# Side-chain substitutions in a minibinder against PyrR

Target, the bacterial bifunctional protein PyrR: MKQTKQNSSTAVPIMDAEAIRRALQRIAHEIIERNPQLEKVVLAGIPTRGVEIARRIAGFIHQIEKIDLDTGVIDVAMHRDDVGTRRELPVVRASKLPVPLEGRTVIIVDDVLYTGRTVRAAMDAVNSFGRPARIQFATLIDRGHRELPIRADYVGKNLPTSMNEKVQVHIGGAGQRDSVGLIKPKTSE

Starting minibinder, 85 residues: HNPGDSEDEREERLERLAEQYMAKIKVLNDEYRARLQAIRERFERLAGSMSEEERKRREEAAKEELAKEYQAKQAALWAEYERAK

Co-folded model of the target and the binder:
């Protein structure tokens, strides 16, 4: 496992690049199995890591089925609100999806499922483009601590965490191999 | 793209650009829905004017052309947004 020379915040390794590849390949197979009309599927990534994950899943599906899936982008930001209200509100930013969405399955793709609030905002953004037959959700990591009744249809790894732990995902970054790490609170060293 | 912006200035610029883009997308989406409905109504009025197979074929062709027009306009707005980021 890779160790870095830092004070007390060294990430615990969870997935290396090969583990990530296998997880995304498995998700691609699951999508194929659950979507008999594969040509109706749209993979919609949440930037930046979700877009890269969606691209890789689409690539595996192309390798397996020789179908080029339509893709989209749903950019959701968590923004400060006015003084005296909640500090973070999801804001749908620039998004694009193919139309018509009627009869299609939109699969929202992100790197980590945490509270579910980002995914809920992404679902709202889809409605701006039309009403798909269904919306599904794929995530590389489910870290727990959902605050909404939202779960992923496709999960790369279930990684139960405490509230104080951070999930660190590196995917598609220049000069760094793909990885998932867990950063534990410094006070518990 | 503005080299030299502070991180806060870049975030604010990106938010404004995204809001402008999504406002244009909302207009485009409203137009698409209205035109789609108009296509459906036009071909409903043509019931009995041609075979049912021919009517469905022409309606689907019109819907396909509308979708292509929409995708071209969306792609143009997206490219404008990406260039301005």
């Amino acid at each position: 496992m890779k160790q870095t020379k830092q004070n007390s915040s060294t990430a615990v390794p969870i997935m290396d690049a090969e583990a990530i590849r296998r997880a995304l390949q498995r998700i691609a197979h699951e999508i194929i199995e659950r979507n008999p009309q594969l040509e109706k599927v749209v993979l919609a990534g949440i930037p930046t890591r979700g877009v890269e994950i969606a691209r890789r899943i689409a690539g595996f599906i192309h390798q397996i089925e020789k179908i080029d899936l339509d893709t989209g982008v749903i950019d959701v930001a968590m923004h400060r609100d006015d003084v005296g209200t909640r500090r973070e509100l999801p804001v749908v930013r620039a998004s694009k999806l193919p139309v018509p969405l009627e009869g299609r399955t939109v699969i929202i793709v992100d790197d980590v499922l945490y509270t579910g609030r980002t995914v809920r905002a992404a679902m709202d953004a889809v409605n701006s483009f039309g009403r798909p037959a269904r919306i599904q959700f794929a995530t590389l990591i489910d870290r727990g601590h959902r605050e909404l009744p939202i779960r992923a249809d496709y999960v790369g790894k279930n990684l139960p965490t405490s509230m104080n732990e951070k999930v660190q995902v590196h995917i598609g970054g220049a000069g760094q191999r793909d990885s998932v790490g867990l950063i534990k609170p410094k006070t518990s060293e | 793209h503005n080299p030299g912006d502070s991180e806060d200035e870049r975030e604010e610029r990106l938010e404004r650009l995204a809001e402008q883009y999504m406002a244009k997308i909302k207009v485009l989406n409203d137009e698409y829905r209205a035109r789609l409905q108009a296509i459906r109504e036009r071909f409903e009025r043509l019931a009995g004017s041609m075979s049912e197979e021919e009517r469905k074929r022409r309606e689907e062709a019109a819907k396909e052309e509308l979708a292509k027009e929409y995708q071209a306009k969306q792609a143009a707005l997206w490219a404008e947004y990406e260039r301005a980021k």

The site comprises a target loop running from Arg93 to Glu102, a helix end around Ser128 and Phe129, and strand residues including His79 and Val91. The binder faces it with two helices. All binding effects and structures described here come from computational prediction, not from laboratory measurement. Each trial is compared with the parent sequence, meaning the best design so far, and substitutions are carried forward only where stated.

## Trial 1: L14K

L14K is best read as neutral for predicted binding. Leucine and lysine at this helix 1 position both only graze target Arg93, which suggests a peripheral role.

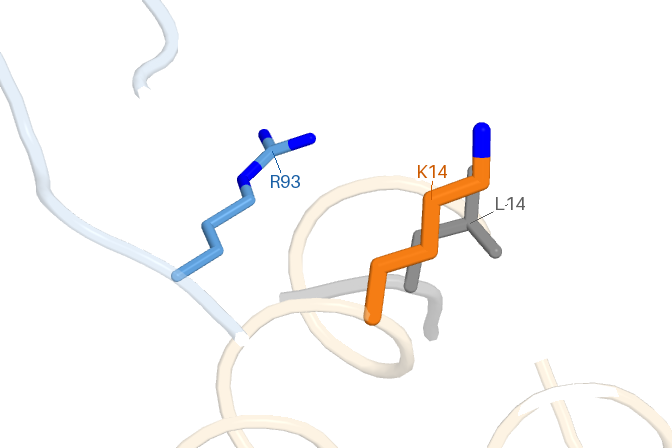
L14K beside target Arg93, with the old side chain in gray, the new one in orange and target residues in blue. These views use one predicted model apiece and draw its polar contacts as dashes; a bond that most other predictions lack is treated as absent in the text.

## Trial 2: Q71F

If the binder acquires Q71F, the complex is expected to be far less stable. Gln71, on helix 2, lies against target Pro98 and hydrogen bonds to the Val99 backbone. Phenylalanine cannot form that bond, a plausible reason why the variant has no reliable placement.

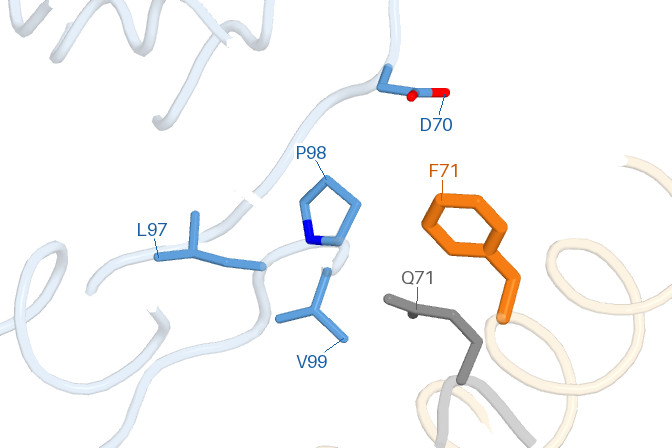
Q71F near target Leu97, Pro98 and Val99.

## Trial 3: Y21A

With Y21A in place, the binder is predicted to underperform the parent sequence. Tyr21, on helix 1, covers target Ala94 and Ser95 and hydrogen bonds to the Ser95 backbone. Alanine offers neither ring nor hydroxyl, and the variant's binding mode is uncertain.

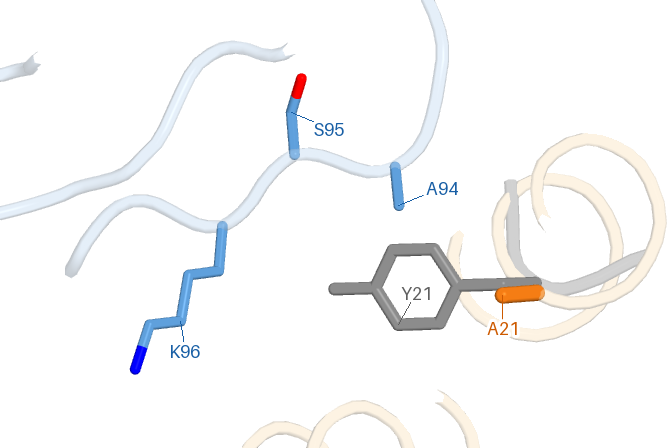
Y21A laid onto the parent's pose, with target Ala94, Ser95 and Lys96.

## Trial 4: E15H/M22L

Relative to the parent sequence, E15H/M22L is predicted to disfavor complex formation. On helix 1, Glu15 hydrogen bonds to target His79, and Met22 rests on target Ala94 and Ser95. Branched leucine may fit less readily than flexible methionine, but the new contacts are unresolved and the two effects cannot be separated.

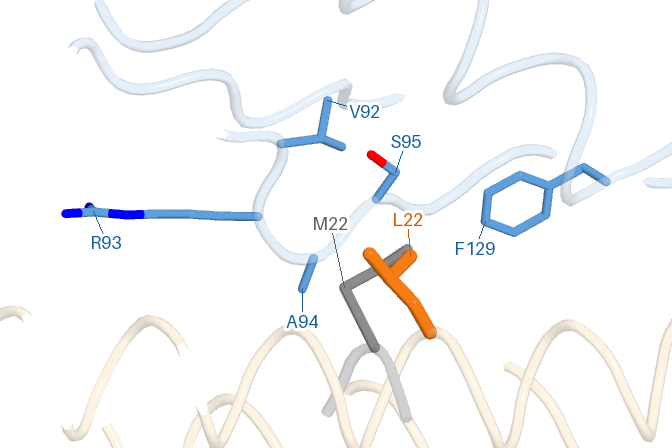
M22L near target Ala94, Ser95 and Phe129.

## Trial 5: Y21S/R33Y

The computed verdict on Y21S/R33Y is a large loss. The pair removes the binder's Tyr21 ring and replaces Arg33, which hydrogen bonds from helix 1 to the target Ser128 backbone. No dependable pose emerges. Trial 3 suggests that losing the ring contributes, while the share of R33Y is unknown.

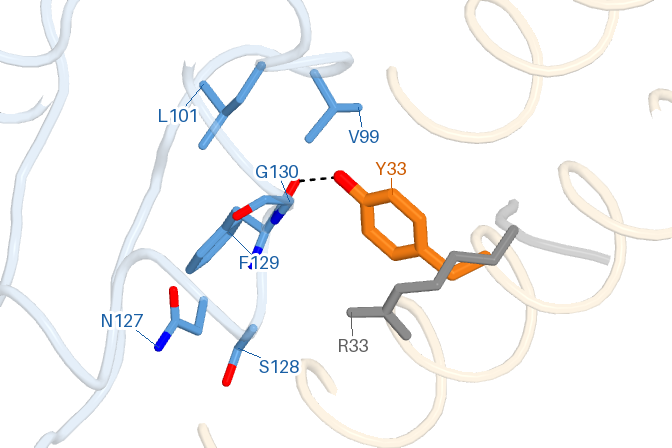
R33Y near target Asn127, Ser128 and Phe129.

## Trial 6: Q74R

For the Q74R variant, predicted affinity declines sharply. Gln74, on helix 2, contacts target Lys96 and hydrogen bonds to the Leu97 backbone. The variant cannot be placed reliably; arginine may be too long for that bond and would bring positive charge near the lysine.

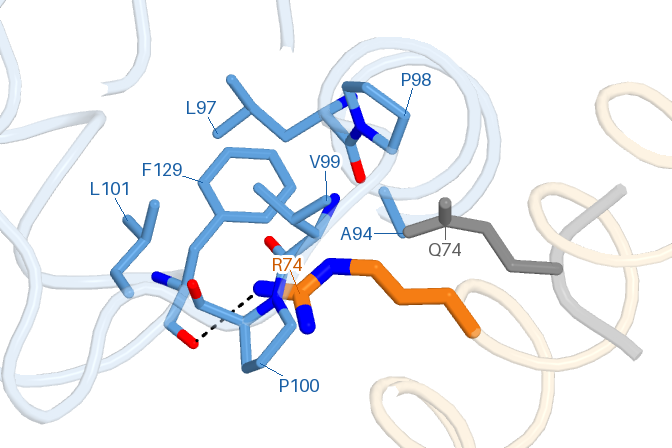
Q74R near target Leu97, Val99 and Phe129.

## Trial 7: A67L

A67L amounts to a downgrade in predicted binding. Ala67, on helix 2, only brushes target Val99 and Pro100. Leucine leaves the pose uncertain, perhaps because the gap is too narrow for a larger side chain.

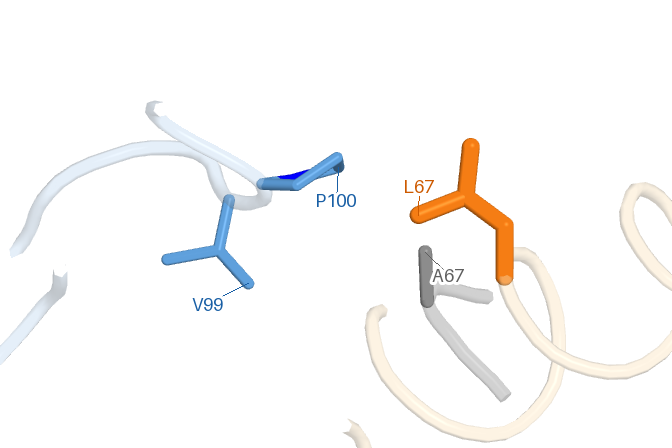
A67L beside target Val99 and Pro100.

## Trial 8: A18L

Should the binder acquire A18L, the modelled complex becomes much less stable. Ala18, on helix 1, sits against target Arg93. Where a methyl group already reaches the target, leucine could push the surfaces apart, consistent with the lack of a settled pose.

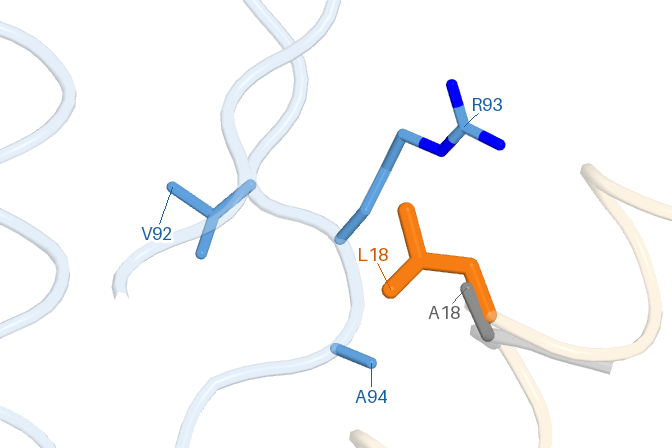
A18L laid onto the parent's pose, with target Val92, Arg93 and Ala94.

## Trial 9: E15A

With E15A in place, the binder appears to match the parent sequence in predicted binding. The hydrogen bond to target His79 disappears, and alanine merely skims target Arg93. That bond apparently adds little, as is common when water competes for polar groups.

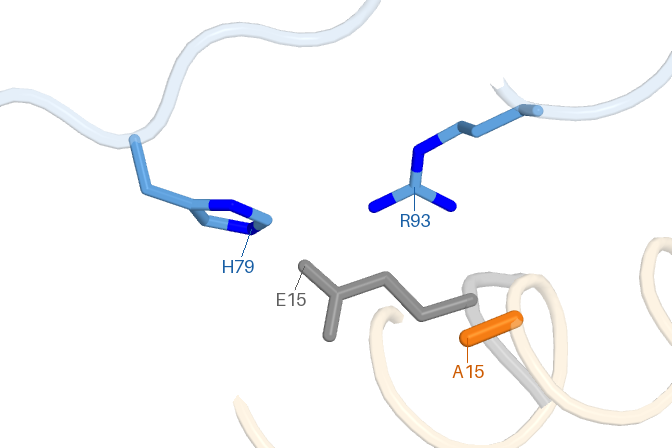
E15A near target His79 and Arg93.

## Trial 10: W78Q

Relative to the parent sequence, W78Q is computed to strongly disfavor complex formation. Trp78, on helix 2, spans target Val73, Ala94, Ser95 and Lys96. Glutamine probably cannot replace the broad indole surface, and the variant's position is poorly defined.

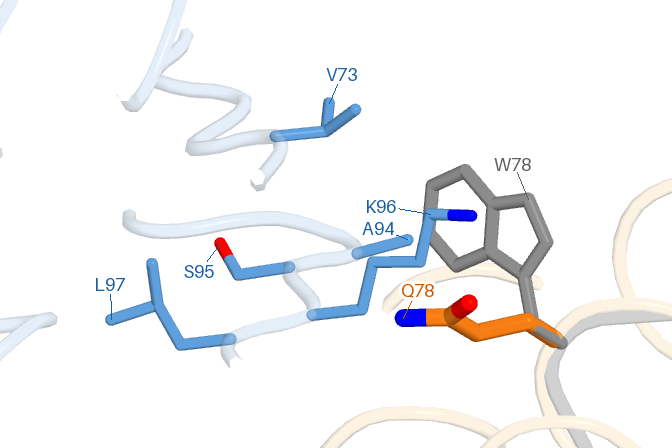
W78Q laid onto the parent's pose, with target Val73, Ala94, Ser95 and Lys96.

## Trial 11: A18I

The computed verdict on A18I is a loss. Alanine's contact with target Arg93 again gives way to an uncertain pose. The penalty is milder than with leucine, but both results suggest limited room at binder position 18.

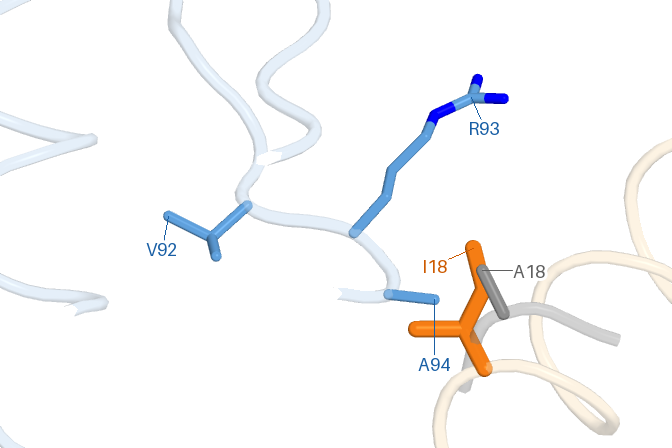
A18I near target Val92, Arg93 and Ala94.

## Trial 12: R33Q

For the R33Q variant, predicted affinity improves. Binder residue 33 exchanges its hydrogen bond to the target Ser128 backbone for one to Glu102. Binder Tyr32, Ala67 and Tyr70 all gain packing against target Pro100. Meanwhile, binder Tyr21 and Tyr32 lose packing against target Ser95 and Val99, respectively, and binder Asn29 loses its hydrogen bond to the Ser128 backbone.

The shorter, neutral side chain may let both helices settle around the proline, so the benefit need not come from the new bond alone. R33Q is carried forward.

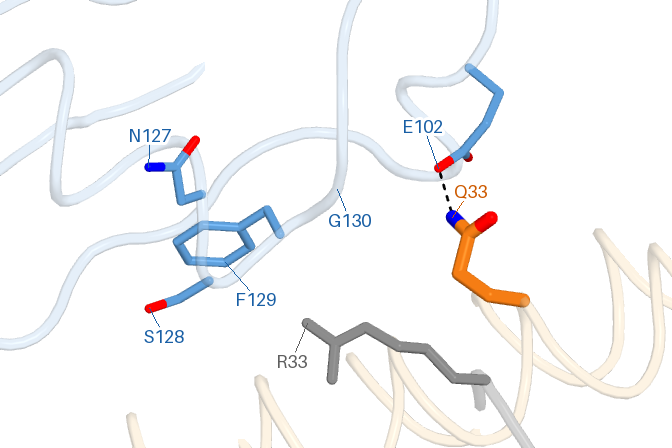
R33Q near target Glu102, Ser128 and Phe129.

## Trial 13: Y32F/Y70A

Y32F/Y70A represents a severe downgrade in predicted binding. Both binder tyrosines contact target Pro100, and Tyr70 also meets target Val99 and hydrogen bonds to the Phe129 backbone. The variant has no trustworthy pose. Removing a ring is more drastic than removing a hydroxyl, but neither substitution is tested alone.

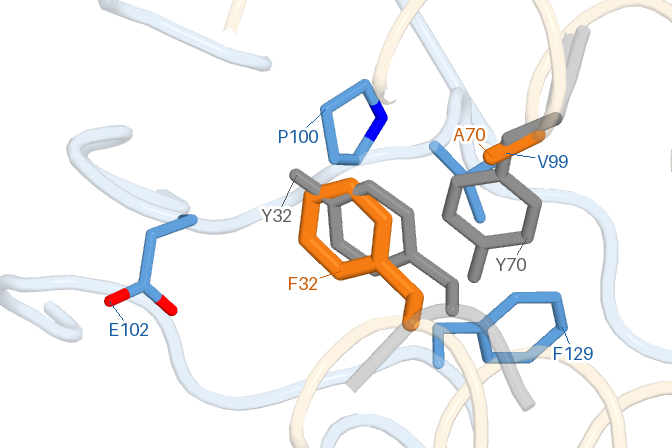
Y32F/Y70A near target Val99, Pro100 and Phe129.

## Trial 14: M22F/N29H

If the binder acquires M22F/N29H, the complex is expected to be far less stable. Binder Met22 and Asn29 both touch target Phe129, with Met22 also reaching target Ala94 and Ser95. Rigid rings may crowd this region, although the new geometry is uncertain and either substitution could be responsible.

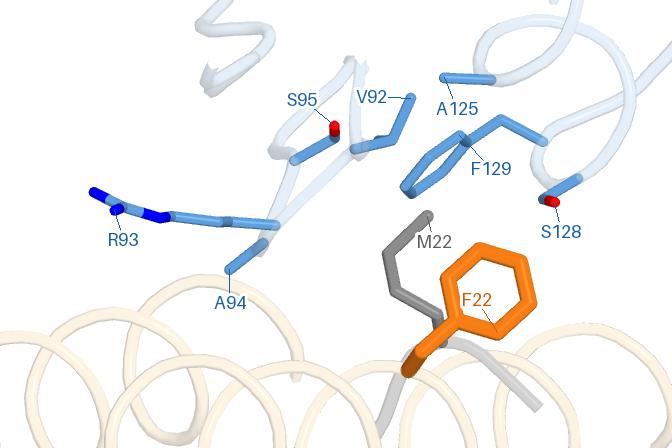
M22F near target Ala94, Ser95 and Phe129.

## Trial 15: E15L/L46A

With E15L/L46A in place, the binder is predicted to outbind the parent sequence. Glu15 has no persistent target contact in this parent, whereas Leu15 lightly touches target His79, Val91 and Arg93. Position 46, also on helix 1, has no persistent contact before or after. Added nonpolar surface at position 15 may help, but such light contacts do not fully explain the gain. Both substitutions are carried forward.

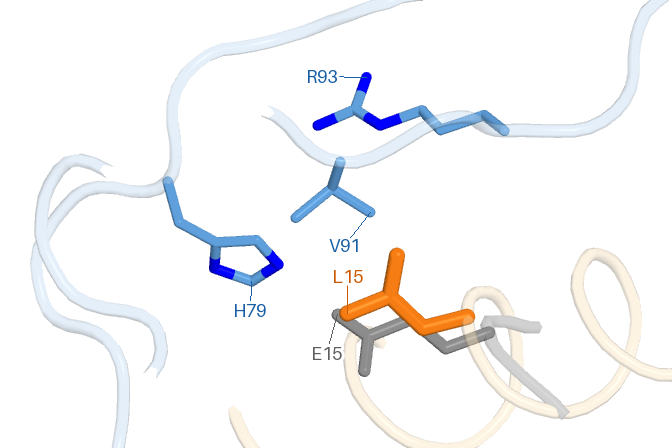
E15L near target His79, Val91 and Arg93.

## Trial 16: N29A

Relative to the parent sequence, N29A is predicted to favor complex formation. Asn29, on helix 1, lies against target Ser128 and Phe129. Alanine keeps the Phe129 contact, and binder Lys26 now reaches Ser128. A methyl group may suit the aromatic ring better than an amide that has lost its hydrogen bond to the target. N29A is carried forward.

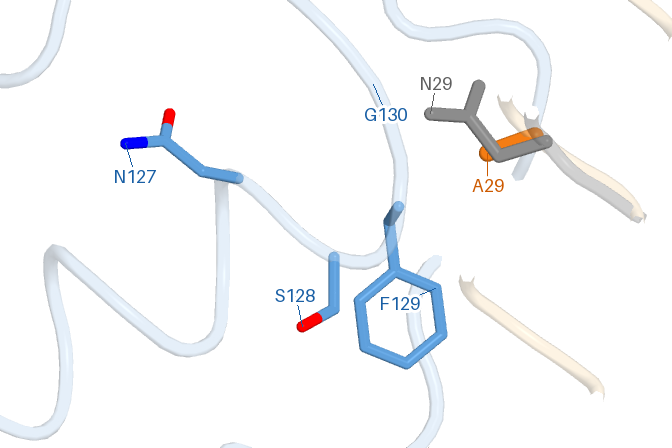
N29A beside target Ser128 and Phe129.

## Trial 17: K26M

The computed verdict on K26M is a large loss. Lys26, on helix 1, rests against target Ser128, whereas the variant has no clear binding mode. Methionine has similar reach, so packing alone does not explain the result; the lost charge may matter.

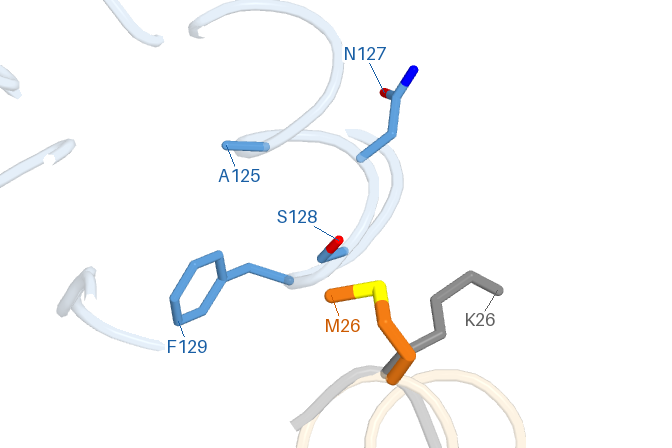
K26M laid onto the parent's pose, with target Asn127, Ser128 and Phe129.

## Trial 18: L15A

For the L15A variant, predicted affinity declines steeply. In the parent sequence, Leu15 now sits against target His79 and Arg93. Alanine keeps no lasting contact, and the binder shifts position. Since alanine matches glutamate in trial 9, albeit in another background, leucine's larger nonpolar surface is probably what counts here.

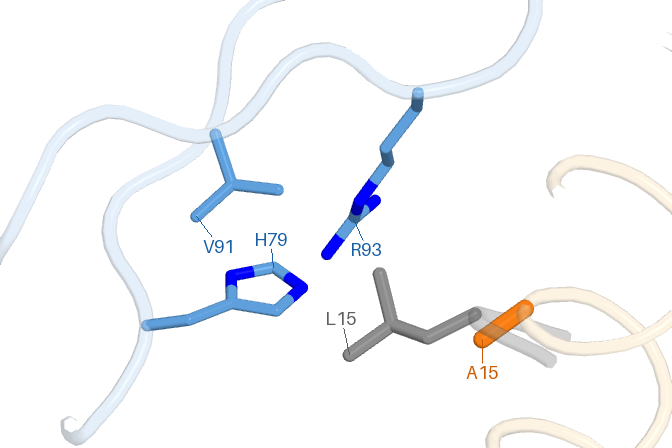
L15A near target His79, Val91 and Arg93.

## Final design: E15L/N29A/R33Q/L46A

The best design is the variant from trial 16. It is predicted to bind far better than the starting sequence, with a confidently modelled interface.

Final sequence: HNPGDSEDEREERLLRLAEQYMAKIKVLADEYQARLQAIRERFERAAGSMSEEERKRREEAAKEELAKEYQAKQAALWAEYERAK

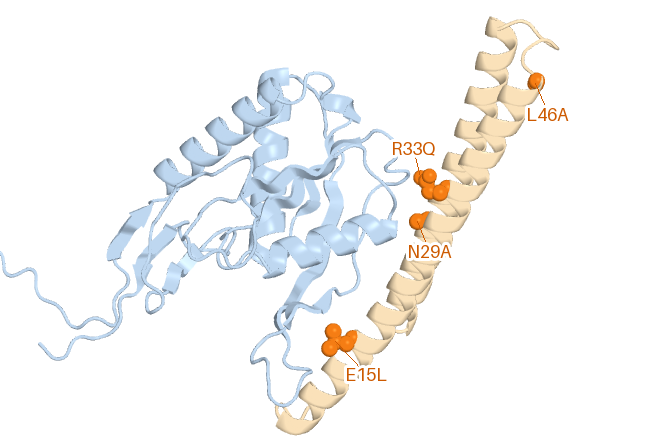
The final complex, with the target in pale blue, the binder in pale orange and side chains that differ from the start as orange spheres.

## What PyrR wants from a binder

The predictions favor aromatic packing along the target loop, combined with hydrogen bonds to its backbone. Binder Tyr21 and Trp78 cover the region around target Ala94, while binder Tyr32 and Tyr70 meet target Pro100. Binder Tyr21, Gln74 and Gln71 bond to the backbone of target Ser95, Leu97 and Val99, respectively.

Along helix 1, the predictions favor leucine at 15, lysine at 26, alanine at 29 and glutamine at 33. Binder Met22, Ile25 and Ala29 present nonpolar surface to target Phe129, and binder Gln33 and Arg40 engage target Glu102, though Ile25 and Arg40 are never varied.

The changes to avoid are added bulk at binder positions 18 and 67, loss of the rings at 21 and 78, and replacements such as phenylalanine at 71, arginine at 74 or methionine at 26. Positions 22, 32 and 70 also seem best preserved, although that evidence comes only from paired substitutions.